# Editing a helical minibinder against a LAGLIDADG endonuclease domain

The site posed a problem of mixed chemistry: its β-strands and flanking loops combined threonines and a few hydrophobic side chains with positively charged lysines and arginines. A binder had to cover the nonpolar surface while satisfying the polar groups around it. The target was a homing endonuclease LAGLIDADG domain-containing protein from Candidatus Magasanikbacteria.

Target sequence, possibly a single domain: MVSCETKKSNLELSDEFVAGVISVCGTFFHTSTARTEQFGFQIKLPSENEVLLSKIRDAIGLKNRIHLVSSAKTRYVILTVRSRSDLKSKIIPFIDDRICGHKLKSYLNWKRLLIKSSAQHTI

Starting 64-residue minibinder: SLRRIFRSFRDQFPASRLRYIQRRFYRAERRALRVRSPRRRDRRLERLERRAIDVLVRAMAFLN

Folding the sequences together gives this model.
Amino acid sequence: MVSCETKKSNLELSDEFVAGVISVCGTFFHTSTARTEQFGFQIKLPSENEVLLSKIRDAIGLKNRIHLVSSAKTRYVILTVRSRSDLKSKIIPFIDDRICGHKLKSYLNWKRLLIKSSAQHTI
Amino acid sequence: SLRRIFRSFRDQFPASRLRYIQRRFYRAERRALRVRSPRRRDRRLERLERRAIDVLVRAMAFLN
């Protein structure tokens, strides 16, 4: 019989598994006006996956809170990252050589813009 | 402008949901543009832009 302790000891996720979840369920967003420029990353999963999402957070090395969002019919858990430091030092290094599929092109454009924006601030 | 912000999120929302959010922010934009002081007007527009982004990011959490 598998115990809770045995199940807990099997909880390490491979980086490729985590990147696979991000490749399907992750969203990279960017907006820019004359007054503001913001970047972000978000994962949203059905609320049954709260433990999975917490392990994804840990694998990336993030400390952001996981939020439960409830409506009359829908329950999700979300992880949102908007800090440029975390995007550059944790999201990008983790996912850069691992992201694949439909979101690869949008990720690469998002990354290019984020790095360009950060370089402008150093001068 | 608010238009650039909503354009940035267009692919994340059904059109009807996005239009619902847009309408209230465009109304607030029209009011802010009536402020005569250029500095006060610009600060109000900046606050609106930040609020719109925050609302859109939170609204994304409720979509599939």

All structures and binding outcomes here came from computation, not experiment. Each mutant was made from, and compared with, the working design, meaning the best up to that point. Residues belong to the binder unless marked as the target's.

## Leu63→Ala

Leu63, in the C-terminal tail, made a backbone hydrogen bond to target Lys44. Predicted binding improved with alanine, and the edit was kept. The bond persisted, and Ala61 gained a backbone bond to the same lysine, perhaps because the tail settled differently.

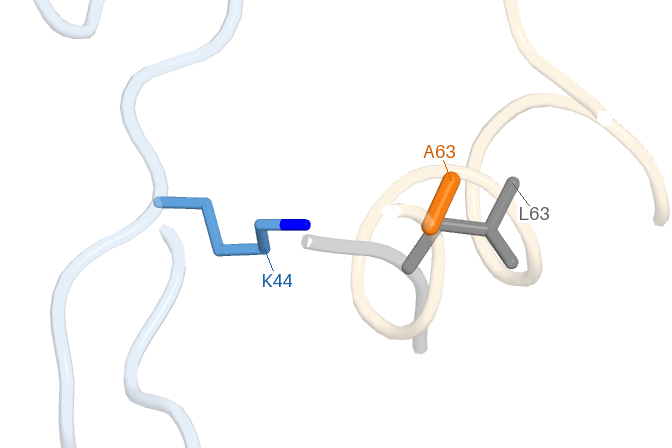
Leu63→Ala beside target Lys44, with the old side chain gray, the new one orange and the target blue. In every panel, a dashed line is a polar contact in that particular model; a bond that most other predictions lack is treated as absent in the text.

## Leu45→Met, Ile53→Phe, Ala61→Phe

Along helix 3, Leu45 touched target Arg35, Ile53 touched target Thr31 and Gln38, and Ala61 met target Lys44, Val69 and Ile78. This mutant was predicted to bind far more weakly than the working design. It could not be placed reliably, possibly because the new rings crowded the strands.

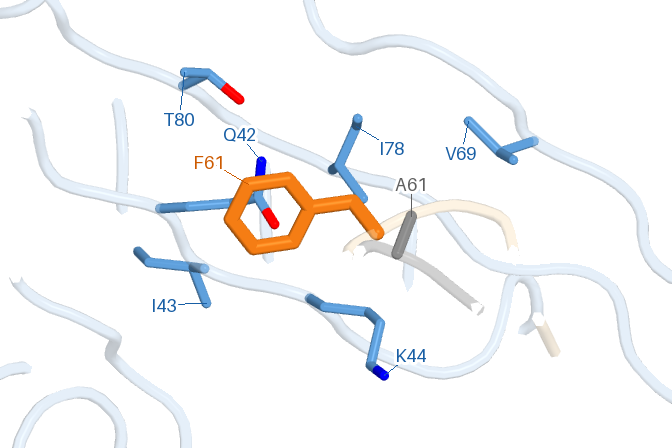
Ala61→Phe, overlaid on the earlier pose, near target Lys44, Val69 and Ile78.

## Ser1→Gln, Arg4→Lys, Arg50→Val, Asn64→Arg

Ser1 and Arg50 only grazed the target, while Arg4 hydrogen-bonded to the backbone of target Ser32, and Asn64 to target Tyr76. The edits greatly weakened predicted binding. No dependable pose emerged, though Arg64 may have been repelled by nearby target lysines.

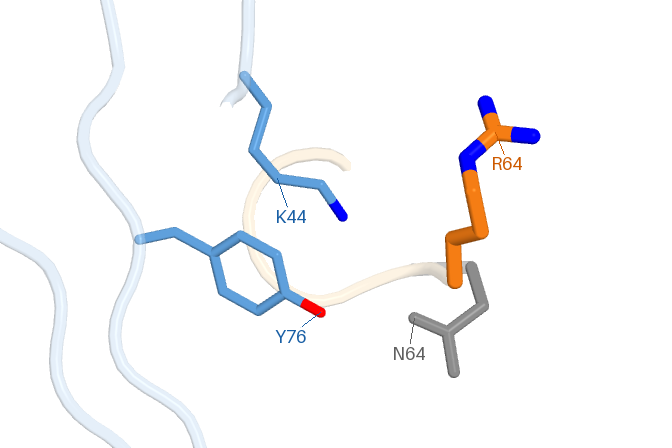
Asn64→Arg near target Lys44 and Tyr76.

## Ile5→Leu

Ile5, in helix 1, rested against target Thr33. With leucine, the modelled hold was far looser, and the binder's position became uncertain. Because these side chains are isomers, the loss suggested that isoleucine's β-branched shape mattered beyond hydrophobicity alone.

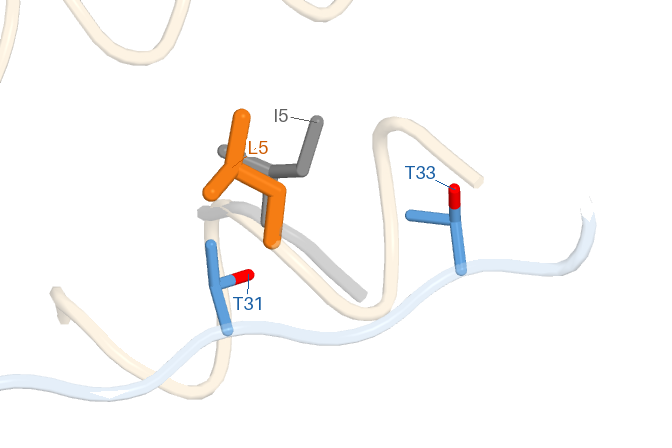
Ile5→Leu, overlaid on the earlier pose, near target Thr31 and Thr33.

## Glu49→Gln, Ala63→Trp, Asn64→Ala

Glu49, in helix 3, hydrogen-bonded to target Thr33 and formed a salt bridge with target Arg35; the tail residues bonded to target Lys44 and Tyr76. Predicted binding deteriorated sharply, leaving no trustworthy pose. Neutral glutamine cannot form a salt bridge, but the tail edits may also have contributed.

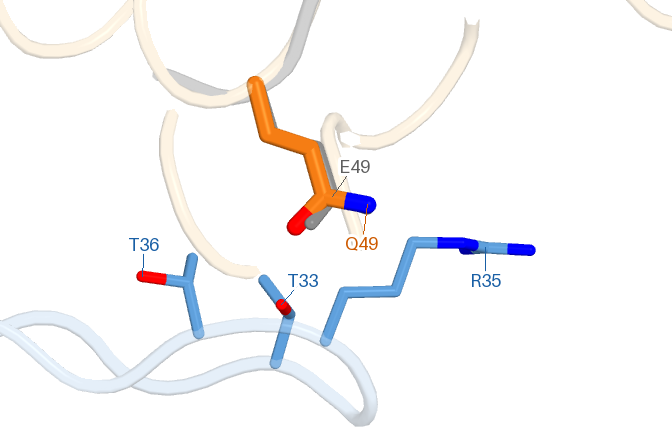
Glu49→Gln, overlaid on the earlier pose, near target Thr33 and Arg35.

## Asn64→Asp

The terminal Asn64 hydrogen-bonded to target Tyr76. The aspartate mutant was predicted to bind about as strongly as the working design and was not adopted. Asp64 merely brushed that tyrosine; attraction to neighbouring target lysines may have offset the lost bond.

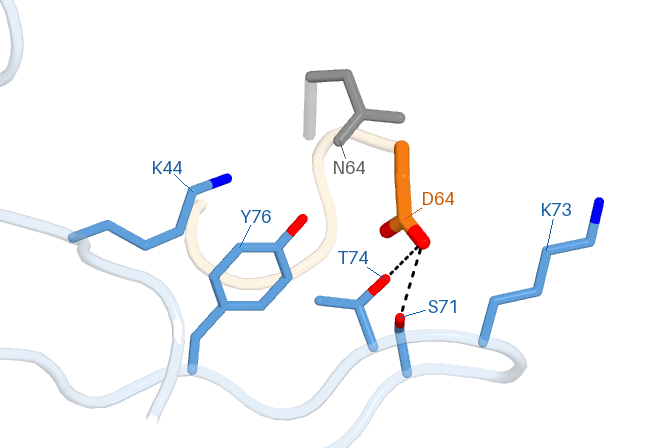
Asn64→Asp near target Lys44, Lys73 and Tyr76.

## Gln12→Phe, Glu46→Tyr, Phe62→Tyr, Asn64→Asp

Gln12, in helix 1, grazed target Thr27. In helix 3, Glu46 lay against target Arg35 and Phe62 against target Val69, Ser70 and Ser71, while the tail's Asn64 bonded to target Tyr76. Together the edits strengthened predicted binding and were carried forward.

Phe12 now pressed against target Thr27, and Tyr46 kept the arginine contact. Tyr62 made only glancing contacts, and Asp64 nothing steady. The rings at 12 and 46 plausibly helped, since aromatic faces can cover a threonine methyl or an arginine side chain, but neither was tested alone.

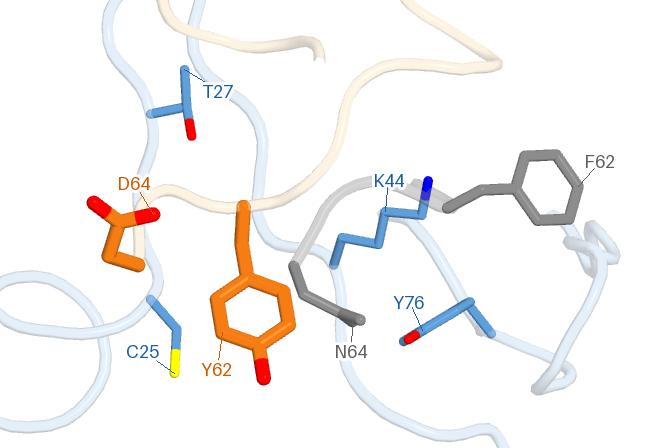
Phe62→Tyr and Asn64→Asp near target Thr27, Lys44 and Tyr76, with the old binder overlaid on the new pose.

## Arg4→Ala, Arg58→Asn, Ala63→Ile

Arg4 touched target Thr33, Arg58 in helix 3 touched target Val69, and Ala63 skimmed target Val24, Thr27 and Lys103. The computed hold became tighter, and this mutant became the working design.

Ala4 and Asn58 contributed little direct contact, but Ile63 recovered the backbone bond to target Lys44. Ser8 bonded to the backbone of target His30, Phe12 reached target Phe29, and Tyr62 reached target Val69, while Val57 lost a backbone bond to target Gln42. The gain may have reflected a general reseating of the binder.

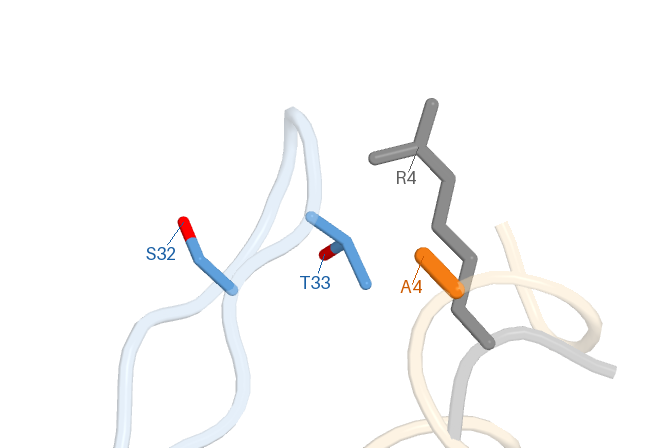
Arg4→Ala near target Ser32 and Thr33.

## Tyr46→Glu, Val57→Phe, Ala61→Arg

Tyr46 covered target Arg35 and Thr36, Val57 touched target Phe29 and Arg82, and Ala61 met target Lys44, Val69 and Ile78. Predicted binding fell steeply. Glu46 lost the threonine contact, and Arg61 reached target His67 but lost the bond to target Lys44. Phe57 kept its partners, yet Met60 left target Phe29 and Phe9 left target Thr31, suggesting that added bulk displaced neighbouring contacts.

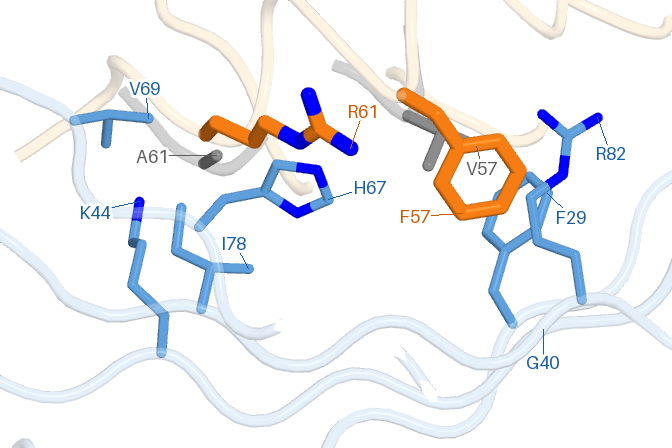
Ala61→Arg and Val57→Phe near target Phe29, His67, Val69 and Arg82.

## Tyr46→Gln, Tyr62→Phe, Asp64→Thr

Tyr46 lay against target Arg35 and Thr36, and Tyr62 against target Val69 and Ser70; Asp64 by now hydrogen-bonded to target Ser71 and Tyr76. This mutant was expected to bind far more weakly than the working design. Gln46 kept only the arginine, Phe62 moved to target Lys44, Thr64 disengaged, and Ala61 lost its backbone bond. A rearranged C-terminal end probably contributed.

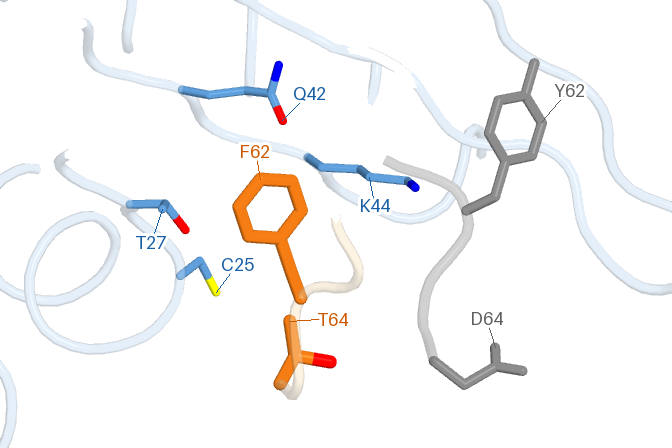
Tyr62→Phe and Asp64→Thr near target Gln42 and Lys44, with the old binder overlaid on the new pose.

## Glu49→Gln, Arg50→Thr, Ala61→His

Glu49 engaged target Thr33 and Arg35, Arg50 skimmed target Thr36 and Gln38, and Ala61 sat against target Lys44, Val69 and Ile78. The edits severely weakened modelled binding, and no reliable placement remained. Losing the salt bridge and enlarging position 61 were both plausible causes.

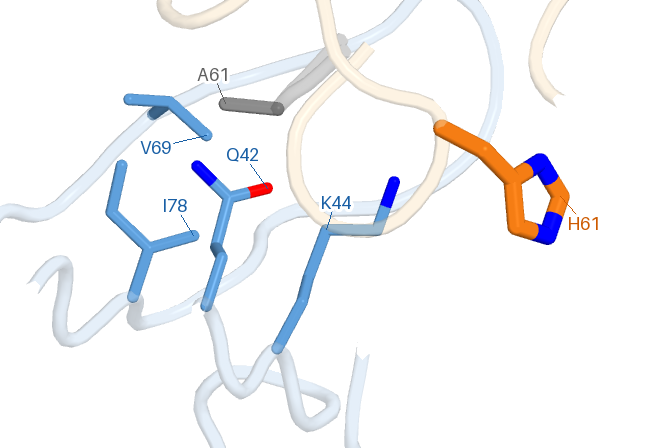
Ala61→His, overlaid on the earlier pose, near target Lys44, Val69 and Ile78.

## Ile5→Thr, Ser8→Gly, Arg50→Asn, Asp64→Ala

Ile5 touched target Thr33, and Arg50 made only light contact. Ser8 hydrogen-bonded to target His30 and Thr31, and Asp64 to target Ser71 and Tyr76. The predicted hold was much looser, with the pose unresolved. The edits removed hydrogen-bonding groups at both ends of the chain, and glycine may also have destabilized helix 1.

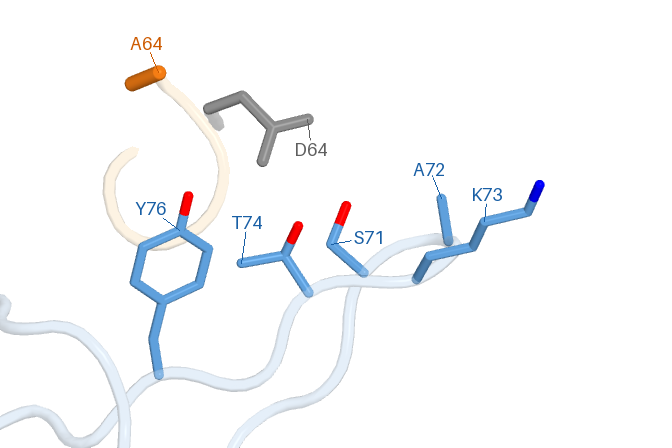
Asp64→Ala near target Ser71, Lys73 and Tyr76.

## Ala4→Arg, Ser16→Arg, Ala32→Ile

Ala4 grazed target Thr31, Ser32 and Thr33, whereas Ser16 and Ala32, in helix 2, had no lasting target contact. Predicted binding improved, and all three edits were kept.

The restored Arg4 bonded to the backbone of target Ser32 and lay against target Thr33, although Ser8 lost its bond to target His30. Arginine's reach offered the most direct explanation, but Arg16 and Ile32, still off the interface, could have acted through the fold.

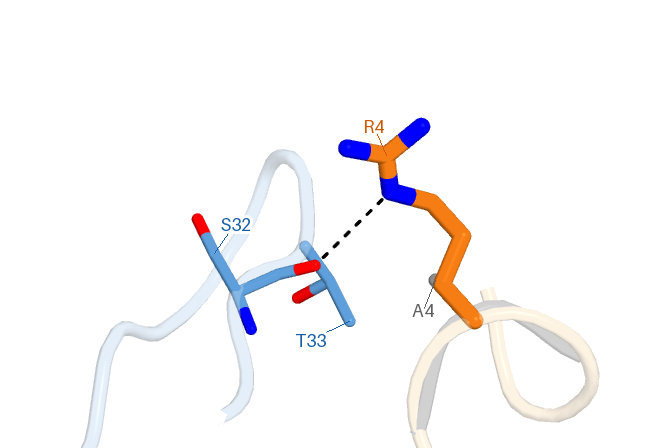
Ala4→Arg near target Ser32 and Thr33.

## Ser1→Gly, Asn58→Trp, Ile63→Ala

Ser1 brushed target Thr33, Asn58 had no steady partner, and Ile63 made a backbone bond to target Lys44. This mutant was computed to bind far more weakly than the working design. Its contacts were essentially unchanged and did not explain the loss.

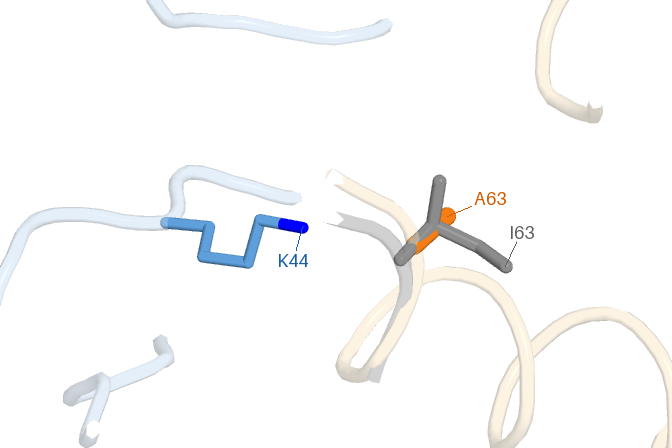
Ile63→Ala beside target Lys44.

## Arg10→Glu, Asp42→Glu, Arg50→Gln

Arg10, in helix 1, lay off the interface. In helix 3, Asp42 formed a salt bridge with target Arg35, and Arg50 grazed target Thr36 and Gln38. The edits greatly weakened predicted binding. Yet Glu42 kept the bridge and Gln50 hydrogen-bonded to the grazed residues; other contacts also appeared, though Asp64 lost its bond to target Tyr76. The contacts did not account for so large a decline.

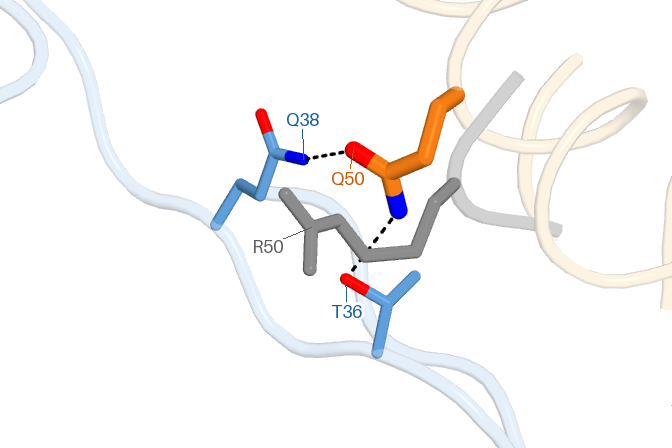
Arg50→Gln near target Thr36 and Gln38.

## Asp42→Lys, Ile53→Val, Met60→Gln, Ile63→Tyr

Asp42 paired with target Arg35, Ile53 touched target Thr31 and Gln38, and Met60 covered target Phe29 and Gln42. Met60 and Ile63 also made backbone bonds to target Lys44. The modelled hold became far looser, without a credible pose. Charge repulsion at 42 and reduced nonpolar packing at 53 and 60 were likely contributors.

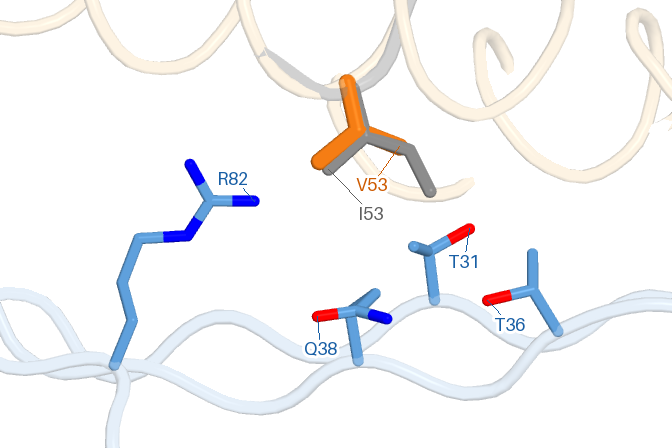
Ile53→Val, overlaid on the earlier pose, near target Thr31 and Gln38.

## Asp42→Glu, Asp54→Asn, Ile63→Ala

Asp42 and Asp54 formed salt bridges with target Arg35 and Arg82, respectively, and Ile63 bonded to target Lys44. Predicted binding deteriorated. Glu42 kept its bridge, but Asn54 offered only a hydrogen bond. The backbone bond passed from position 63 to Asn58, and contacts with target Val69, Tyr76 and Ile78 were lost. Weaker charge pairing and a shifted tail may both have mattered.

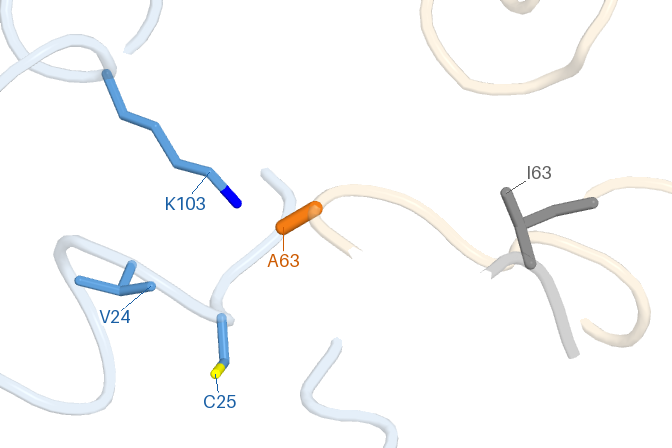
Ile63→Ala near target Val24, Cys25 and Lys103, with the old binder overlaid on the new pose.

## Asp54→Ala, Tyr62→Arg, Asp64→Glu

Asp54 paired with target Arg82, Tyr62 touched target Val69 and Ser70, and Asp64 engaged target Ser71, Lys73 and Tyr76. This mutant was predicted to bind much more weakly than the working design. Ala54 scarcely reached the arginine, Arg62 traded packing for a bond to the backbone of target Ser70, and Glu64 retained only target Ser71. The new bond apparently could not replace the lost salt bridge and packing.

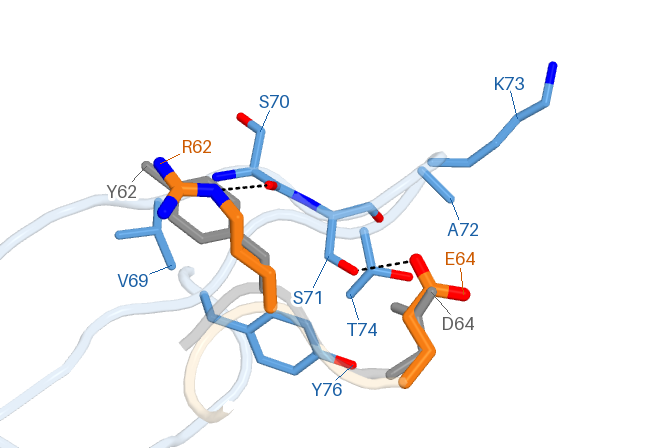
Asp64→Glu and Tyr62→Arg near target Val69, Ser70, Ser71 and Tyr76.

## Ile5→Ser, Glu49→Trp, Met60→Tyr

Ile5 touched target Thr33, Glu49 engaged target Thr33 and Arg35, and Met60 met target Phe29, Gln42 and Lys44. The edits sharply weakened computed binding, and the binder could not be positioned with confidence. Lost nonpolar contact, a missing charge or poorly fitting rings could each have been responsible.

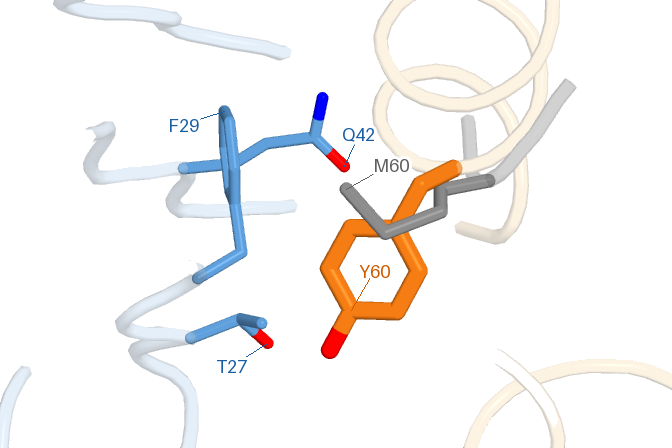
Met60→Tyr, overlaid on the earlier pose, near target Thr27, Phe29 and Gln42.

## The resulting design and the target's preferences

The best design was the mutant that introduced Ala4→Arg, Ser16→Arg and Ala32→Ile. It had a confidently modelled interface and was predicted to bind far better than the start, from which it differed by Gln12→Phe, Ser16→Arg, Ala32→Ile, Glu46→Tyr, Arg58→Asn, Phe62→Tyr, Leu63→Ile and Asn64→Asp.

Final sequence: SLRRIFRSFRDFFPARRLRYIQRRFYRAERRILRVRSPRRRDRRLYRLERRAIDVLVNAMAYID

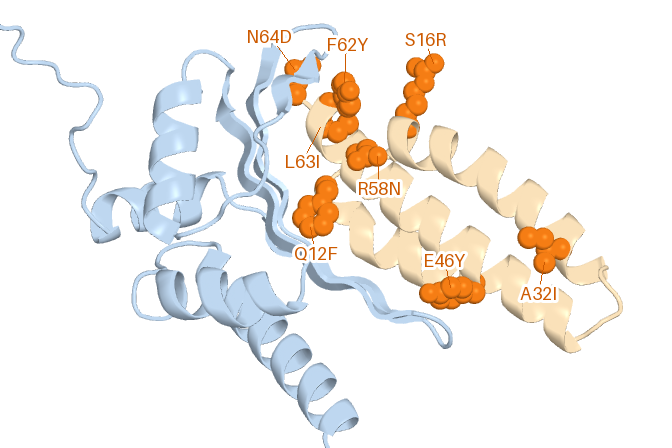
The final complex, with the target pale blue, the binder pale orange and side chains that differ from the start as orange spheres.

The predictions favored closely fitted nonpolar side chains over the strands: Ile5 on target Thr33, and Phe9, Phe12, Ile53, Val57 and Met60 across target Thr27, Phe29 and Thr31. Around this patch they favored acids facing positive charges, with Asp42 and Glu49 at target Arg35 and Asp54 at target Arg82. Tyr46 added aromatic cover at target Arg35, while Arg4 and Ser8 supplied hydrogen bonds to target Ser32 and Thr31.

At the C-terminal end, they favored backbone bonds from positions 60, 61 and 63 to target Lys44, a small residue at 61, an aromatic ring at 62 against target Val69, and a short polar side chain at 64 near target Tyr76.

Most edits came in groups, so these preferences remained inferences. The predictions argued against leucine at 5, bulky residues at 61, larger rings at 53, 57 or 60, and removing the acids that faced the target's arginines.